Researcher: The target is a transposase from Bacteroidota, possibly just one domain of it. The site combines helices and neighbouring loops, and the binder is a 126-residue nanobody, numbered sequentially along its chain.

Target: MSKRIFDEPFKRMALDLAHARGSIKDVAIELGISSNLLSKWKEREGIAKADTTSLSEDQQLIRKLQKELKEAQLERLRVSGLSMIIIL

Starting binder: QVQLVESGGGLVQAGGSLRLSCAVSGRTSSIVTMGWFRQAPGKEREFVATIVLKYSYLLYADSVKGRFTISRDTAKNMVFLQMNSLKIEDTALYYCAVRKREPGSSPDSDGLEYYWGQGTQVTVSS

The predicted pose of the binder on its target:
């Protein structure tokens, strides 16, 4: 289970800014976070919306497993001893 | 280039308080965040707290929420860490850190680079 560094109001602010400006990179720079992290937050928001409207049970399982695979890859980076500094 | 000087560390009993200070000087334009990290012997350096300057947004590690408060003096380019209710596990070398936008930096950093102070020791005894 990965630890959460960012609270939900911070994530919401970041997504609202990215939407308003149309640039994940510019917003990530201003917030001092990685653009990959902000992209991941945006992708998760899109998946959650799609899950409620159109996906079969099998498709939802596939998306869940893909999401868990991405999380495991990020967790590997955190265990390296430098991943927390890179994110922030 | 930018320089960071920490002060305020020391020896304190568990339950006590300390206030760390960091003076930031030199090339301070384009600083994006100011904050604190810490490293205990034999452990990896870990995040403690940061201020995202543009929005004055404060972020804390879960282990210090409610006990530590980060603040800054904009006019003097100083950042502070008020540490209350100190625990033995808070014992570490505390580093002031800034992230600064540097065009032409490594792609891994998204154009942002960390700059670090020398660290100030905080030792909490029982």
């Amino acid at each position: 289970m990965s630890k959460r560094i960012f609270d939900e109001p911070f994530k919401r602010m970041a997504l609202d800014l990215a939407h308003a400006r149309g640039s994940i990179k510019d917003v990530a720079i201003e917030l001092g976070i990685s653009s990959n992290l902000l992209s991941k937050w945006k992708e998760r928001e899109g998946i959650a919306k799609a899950d409620t409207t159109s996906l079969s049970e099998d498709q939802q399982l596939i998306r869940k497993l893909q999401k868990e695979l991405k999380e495991a890859q990020l967790e590997r980076l955190r265990v390296s001893g430098l991943s927390m500094i890179i994110i922030l | 280039q930018v320089q960071l000087v920490e002060s305020g560390g020391g020896l304190v009993q568990a339950g006590g308080s300390l206030r760390l200070s960091c003076a930031v000087s030199g090339r301070t334009s384009s600083i994006v965040t100011m904050g604190w990290f810490r490293q205990a012997p034999g452990k990896e350096r870990e995040f403690v707290a940061t201020i995202v300057l543009k929005y004055s947004y404060l972020l804390y590690a879960d282990s210090v929420k409610g006990r530590f408060t980060i603040s800054r003096d904009t006019a003097k380019n100083m950042v502070f860490l008020q540490m209350n209710s100190l625990k033995i596990e808070d014992t570490a070398l505390y580093y002031c850190a800034v992230r600064k936008r540097e065009p032409g930096s490594s792609p891994d950093s998204d154009g942002l680079e960390y700059y670090w102070g020398q660290g100030t020791q905080v030792t909490v005894s029982s």

How do they meet?

Modeller: All structures and binding effects here are computed, not measured. The binder's CDR2 covers target F10, M13, L17 and L31, while CDR3 reaches target I29, G32, S35, I85 and L88. Each mutant is compared with the incumbent, the best design so far.

Researcher: Would V to N at position 52 give a stronger or weaker binder?

Modeller: Weaker, by prediction. In CDR2, V52 packs against target F10 and L31, whereas the mutant has no reliable pose. A polar amide probably suits that greasy patch poorly.

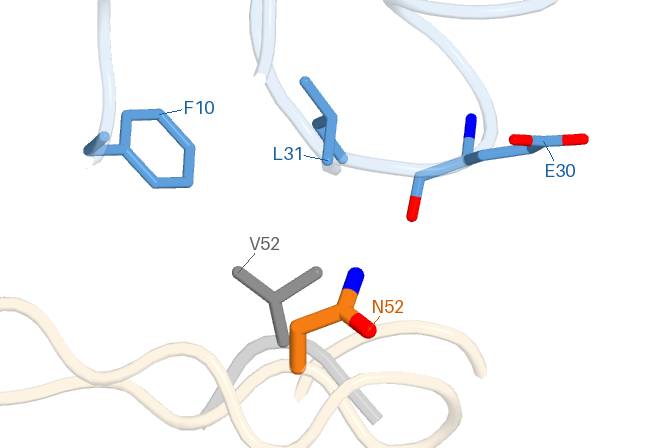
V to N at position 52 beside target F10, E30 and L31, with the old side chain gray, the new one orange and the target's residues blue. Only one of the repeated predictions is pictured each time, with dashes for its possible hydrogen bonds; the text counts only contacts that most of the models share.

Researcher: Would Y to V at position 57 hurt the binder's grip?

Modeller: Yes, predicted binding weakens. This CDR2 tyrosine lies against target D7, F10 and M13, hydrogen bonding to D7 and the F10 backbone. Valine lacks both ring and hydroxyl, which may explain why no convincing pose emerges.

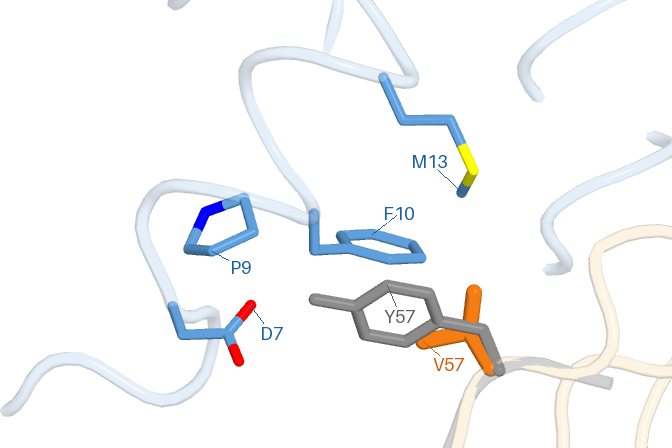
Y to V at position 57, with target D7, F10 and M13.

Researcher: I need something at least as good as the incumbent. Does Y to M at position 55 qualify?

Modeller: No, it is predicted to fall short. Y55, also in CDR2, touches target M13, L17 and L31 and hydrogen bonds to R21 and E30. Methionine keeps hydrophobic character but cannot replace the hydroxyl, and its pose is uncertain.

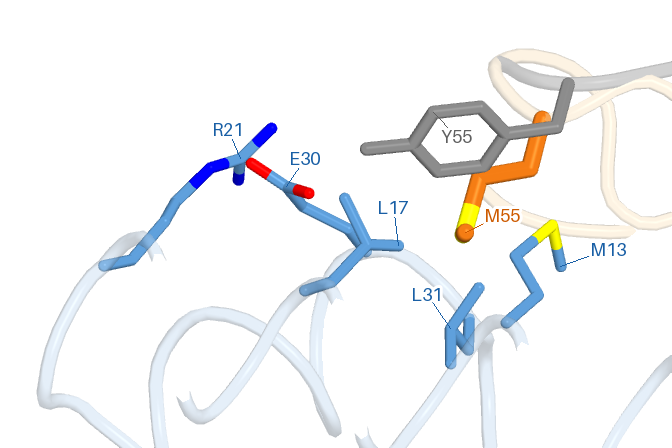
Y to M at position 55, with target M13, L17, R21, E30 and L31.

Researcher: What is the expected outcome of L to P at position 58?

Modeller: Likely improved binding, so this becomes the incumbent. Neither residue makes steady contact with the target, leaving the gain unexplained by contacts. Proline might stiffen CDR2 between Y57 and L59.

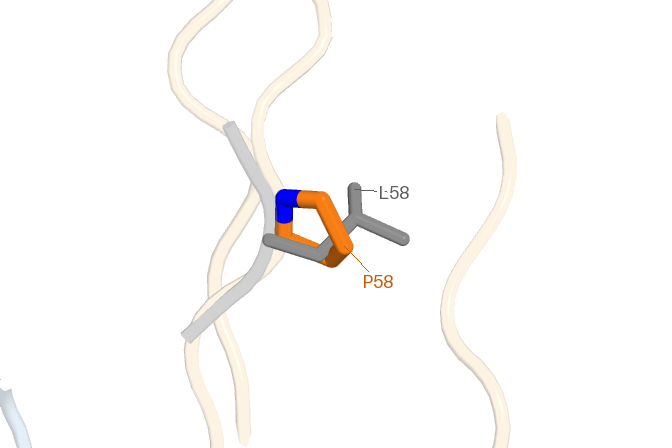
L to P at position 58, with no target residue close enough to draw.

Researcher: Stronger or weaker with L to V at position 59 and L to S at position 112?

Modeller: Much weaker in the prediction. L59 in CDR2 rests on target F6 and F10, and L112 in CDR3 on I29 and G32. Both mutations remove hydrophobic surface and the pose becomes unreliable, but their effects cannot be separated.

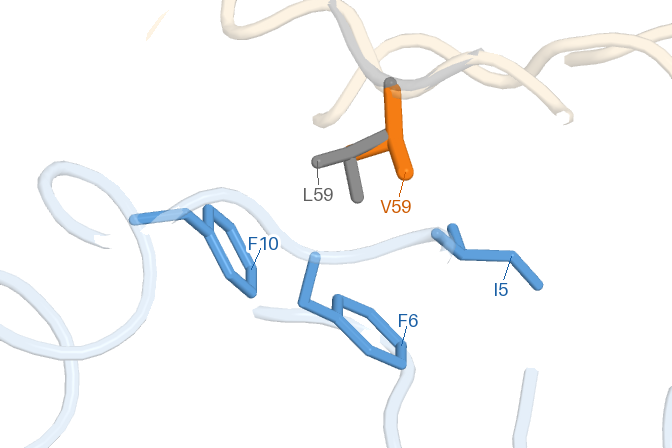
L to V at position 59, with target I5, F6 and F10.

Researcher: Would R to H at position 99 with Y to E at position 114 hurt binding?

Modeller: No, predicted binding improves greatly, and both are carried forward. The old CDR3 residues gripped target L88, with R99 also hydrogen bonding to the G32 backbone and Y114 to that of I85. Now the pose shifts toward the target's N-terminus. H99 packs on M1 and R4, while E114 touches M1 and hydrogen bonds to S2 through both backbone and side chain.

The binder's framework follows, with F37 and F47 trading C-terminal contacts for target S2 and R4. That end may offer a better fit, though neither mutation can take the credit alone.

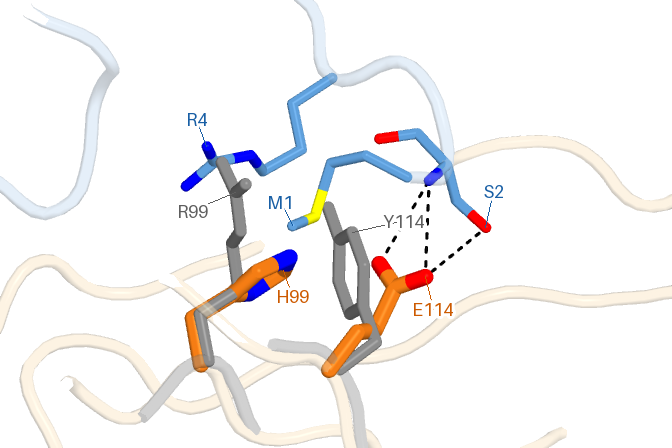
R to H at position 99 and Y to E at position 114, with target M1, S2 and R4.

Researcher: Does L to Y at position 59 at least match the incumbent?

Modeller: No, it is predicted to fall far short. Leucine contacts target F6, D7 and F10. Tyrosine, in a different pose, meets R12, M13 and D16 and hydrogen bonds to R12. The larger ring may not fit the original spot.

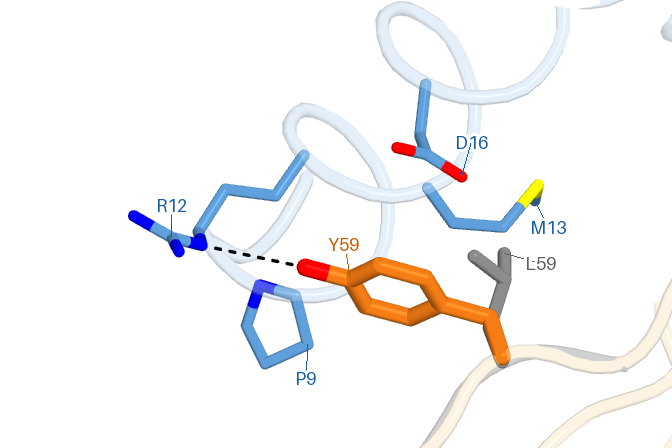
L to Y at position 59, with target R12, M13 and D16.

Researcher: What do you expect from H to R at position 99 with S to D at position 106?

Modeller: Binding is likely severely impaired, with no trustworthy pose. H99 packs on target M1 and R4, whereas S106 in CDR3 has no lasting contact. Arginine could repel target R4, but the aspartate may also contribute.

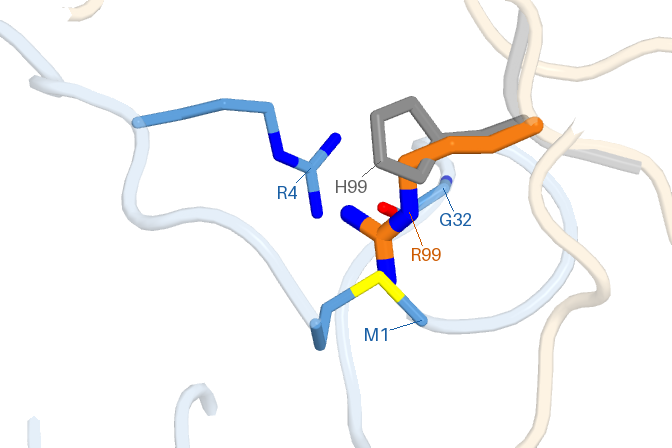
H to R at position 99, with target M1, R4 and G32.

Researcher: Is the binder stronger or weaker with Y to L at position 55 and E to Y at position 114?

Modeller: Far weaker, as modelled, and the pose is unresolved. The mutations remove the Y55 hydroxyl that bonds to target E30 and the E114 carboxylate beside target S2. Either loss could matter.

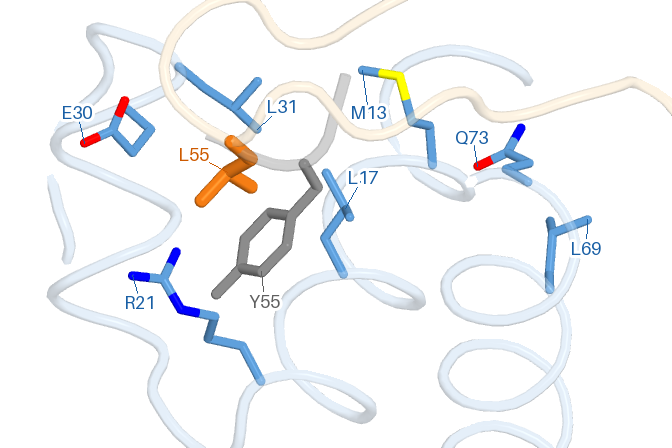
Y to L at position 55, with target M13, L17, R21, E30 and L31.

Researcher: On this incumbent, would V to N at position 52 hurt the grip?

Modeller: Yes, predicted binding drops sharply. V52 still sits on target F10 and L31, and asparagine again yields no dependable pose. The patch seems to need a nonpolar partner in both backgrounds.

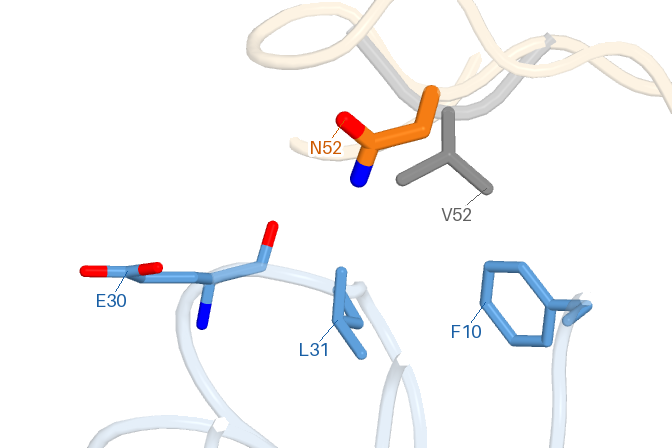
V to N at position 52, with target F10, E30 and L31.

Researcher: Does R to F at position 101 meet the incumbent's standard?

Modeller: Yes, it is predicted to surpass it and becomes the incumbent. In CDR3, R101 hydrogen bonds to the backbone of target A28, I29 and I33 and packs on I29. Phenylalanine keeps only the packing. Perhaps a nonpolar ring suits isoleucine better than a charge that is costly to strip of water.

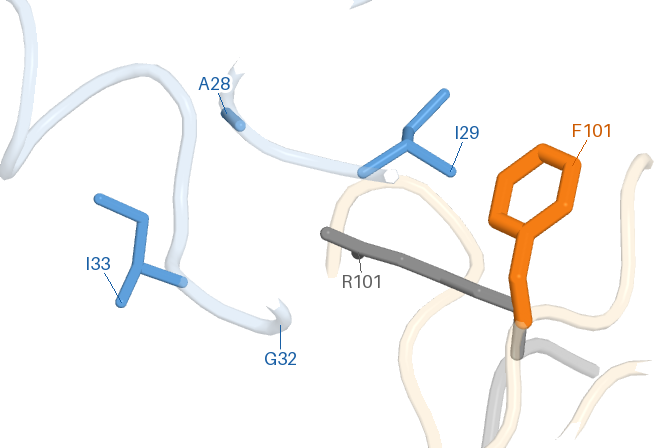
R to F at position 101, with target A28, I29, G32 and I33.

Researcher: What is the forecast for T to E at position 33?

Modeller: Binding is likely much worse. T33 in CDR1 only grazes target R4, L31 and G32. Glutamate packs against R4 and forms a salt bridge, so the contacts don't explain the loss. Burying a charge near L31 might cost more than the pairing repays.

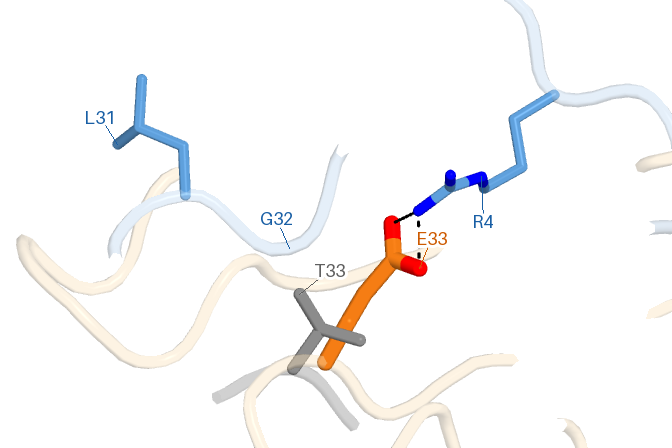
T to E at position 33, with target R4, L31 and G32.

Researcher: Stronger or weaker with D to Y at position 110 and E to R at position 114?

Modeller: Much weaker by prediction, with no credible pose. In CDR3, D110 hydrogen bonds to the target's S35 backbone, and E114 to S2. Both carboxylates give way to bulkier groups that probably cannot accept those bonds as well, though the blame cannot be divided.

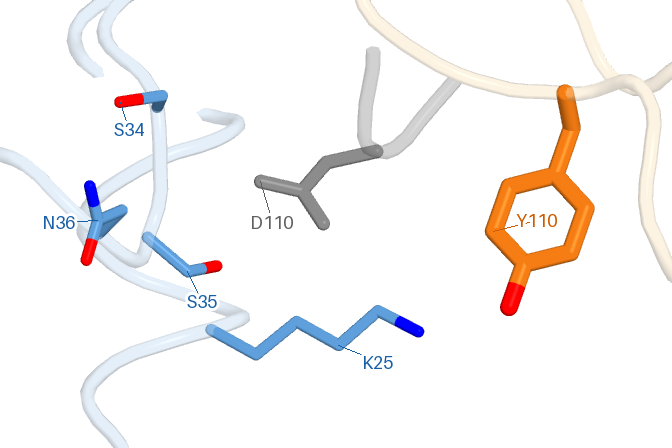
D to Y at position 110, with target S34, S35 and N36.

Researcher: Would T to H at position 33 with V to M at position 52 loosen the grip?

Modeller: Yes, modelled binding weakens. H33 gains a hydrogen bond to the target's L31 backbone and packs on G32, while M52 keeps valine's partners, F10 and L31. Binder F37 also gains target K3. However, binder Y55 loses its packing on L17 and E30 and its bond to R21, suggesting that the added bulk nudges it aside.

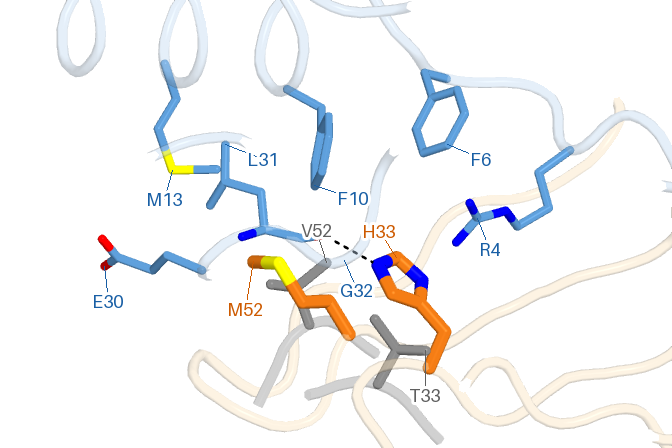
T to H at position 33 and V to M at position 52, with target F10, L31 and G32.

Researcher: Is Y to H at position 55 at least as good as the incumbent?

Modeller: No, it falls well short in the prediction, and no firm pose appears. Histidine is shorter and more polar, so it probably cannot both cover target M13, L17 and L31 and reach R21 and E30.

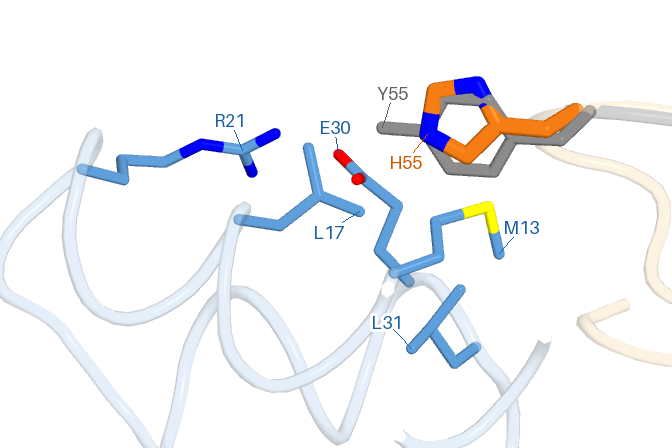
Y to H at position 55, with target M13, L17, R21, E30 and L31.

Researcher: What should I expect from Y to L at position 55 with L to V at position 112?

Modeller: Likely impaired binding. L55 packs on target F10, L17 and L31 but lacks tyrosine's bonds to R21 and E30. V112 keeps target M1 and G32 but loses I33, and binder Y57 loses its bond to the F10 backbone. Contacts gained elsewhere apparently don't compensate, and neither mutation is isolated.

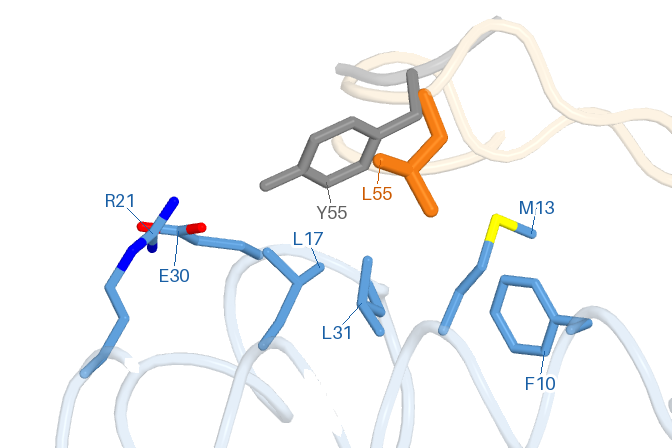
Y to L at position 55, with target F10, L17, R21, E30 and L31.

Researcher: Would D to T at position 110 with L to H at position 112 be stronger or weaker?

Modeller: Far weaker, as computed. T110 loses the bond to target S35, and H112 merely brushes I33, where leucine packed on M1, G32 and I33. Binder E114 also loses its bond to the S2 backbone. Together, the mutations seem to loosen CDR3.

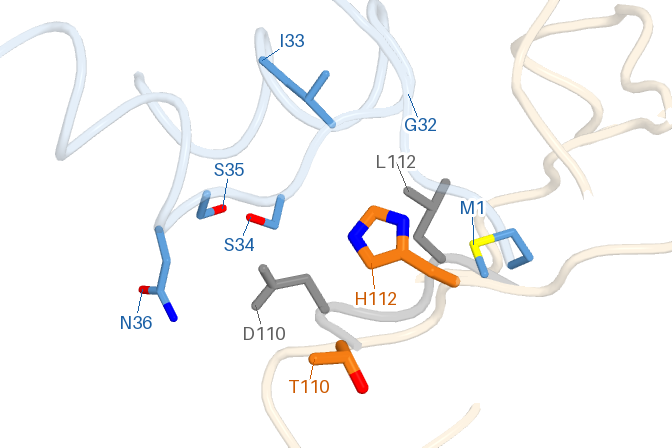
D to T at position 110 and L to H at position 112, with target M1, G32, I33 and S35.

Researcher: Would Y to T at position 57 hurt binding?

Modeller: Yes, severely, according to the prediction, and the pose is uncertain. Threonine has a hydroxyl but probably lacks the reach to bond with target D7 and the F10 backbone. Like valine, it has no ring to lay against F10 and M13.

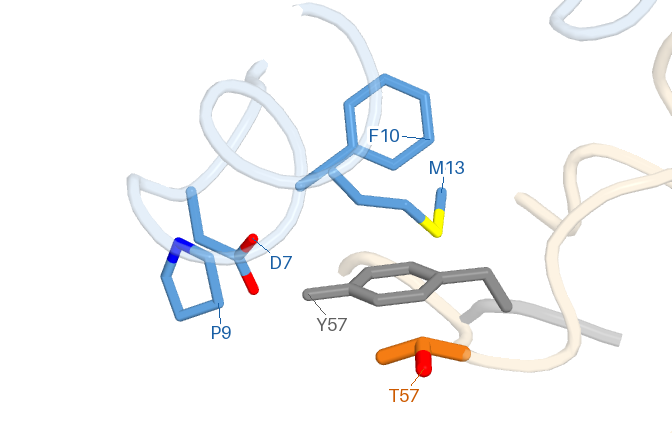
Y to T at position 57, with target D7, F10 and M13.

Researcher: Does L to A at position 59 match or beat the incumbent?

Modeller: No, predicted binding is much poorer. Alanine gives up target F6 and F10 and scarcely reaches I5. Binder V32 and Y55 also lose their packing on target G32 and M13, respectively. With tyrosine faring badly too, leucine's size seems to matter.

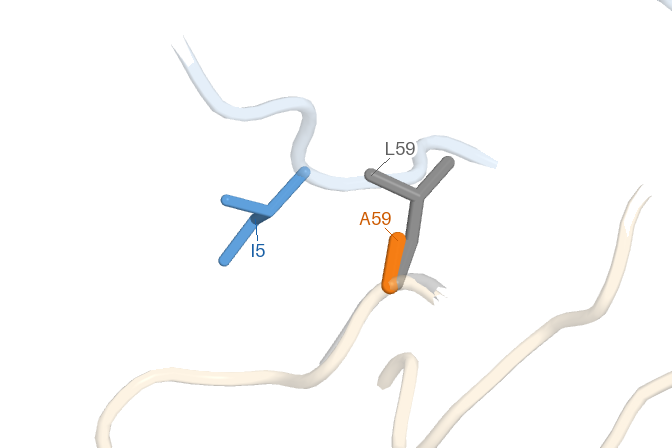
L to A at position 59, with target I5.

Researcher: Which design comes out best overall?

Modeller: The one carrying L to P at position 58, R to H at position 99, R to F at position 101 and Y to E at position 114. Its predicted binding is far better than the starting design's, and its modelled interface is confident.

Final binder: QVQLVESGGGLVQAGGSLRLSCAVSGRTSSIVTMGWFRQAPGKEREFVATIVLKYSYPLYADSVKGRFTISRDTAKNMVFLQMNSLKIEDTALYYCAVHKFEPGSSPDSDGLEEYWGQGTQVTVSS

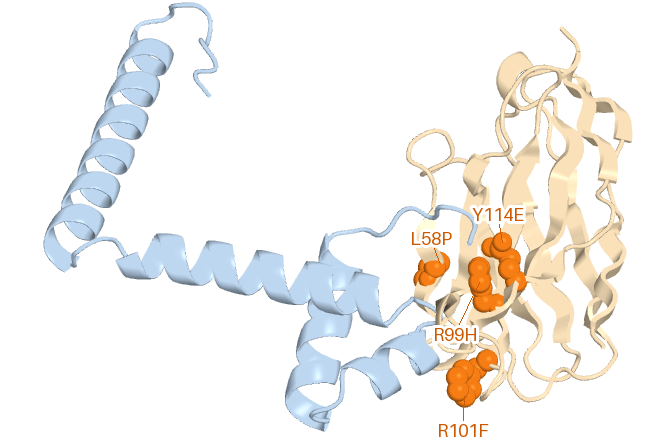
The whole final complex, with the target pale blue, the binder pale orange and side chains that differ from the start as orange spheres.

Researcher: What does this target want from a binder?

Modeller: The predictions favor a closely fitted CDR2, with V52 and L59 against the hydrophobic patch of target F6, F10 and L31. Tyrosines at 55 and 57 add packing while hydrogen bonding to target R21, E30 and D7. Proline is favored at 58, without steady contact.

In CDR3, they favor a nonpolar ring at 101 against target I29, and H99 with E114 at the target's N-terminus. L112 packs on target M1, G32 and I33, and D110 bonds to S35. Positions 99, 110, 112 and 114 change only in paired mutations, so their individual roles are less certain.

The predictions argue against asparagine at 52, replacing either CDR2 tyrosine, resizing L59 or putting glutamate at 33. A new salt bridge or hydrogen bond does not by itself improve predicted binding.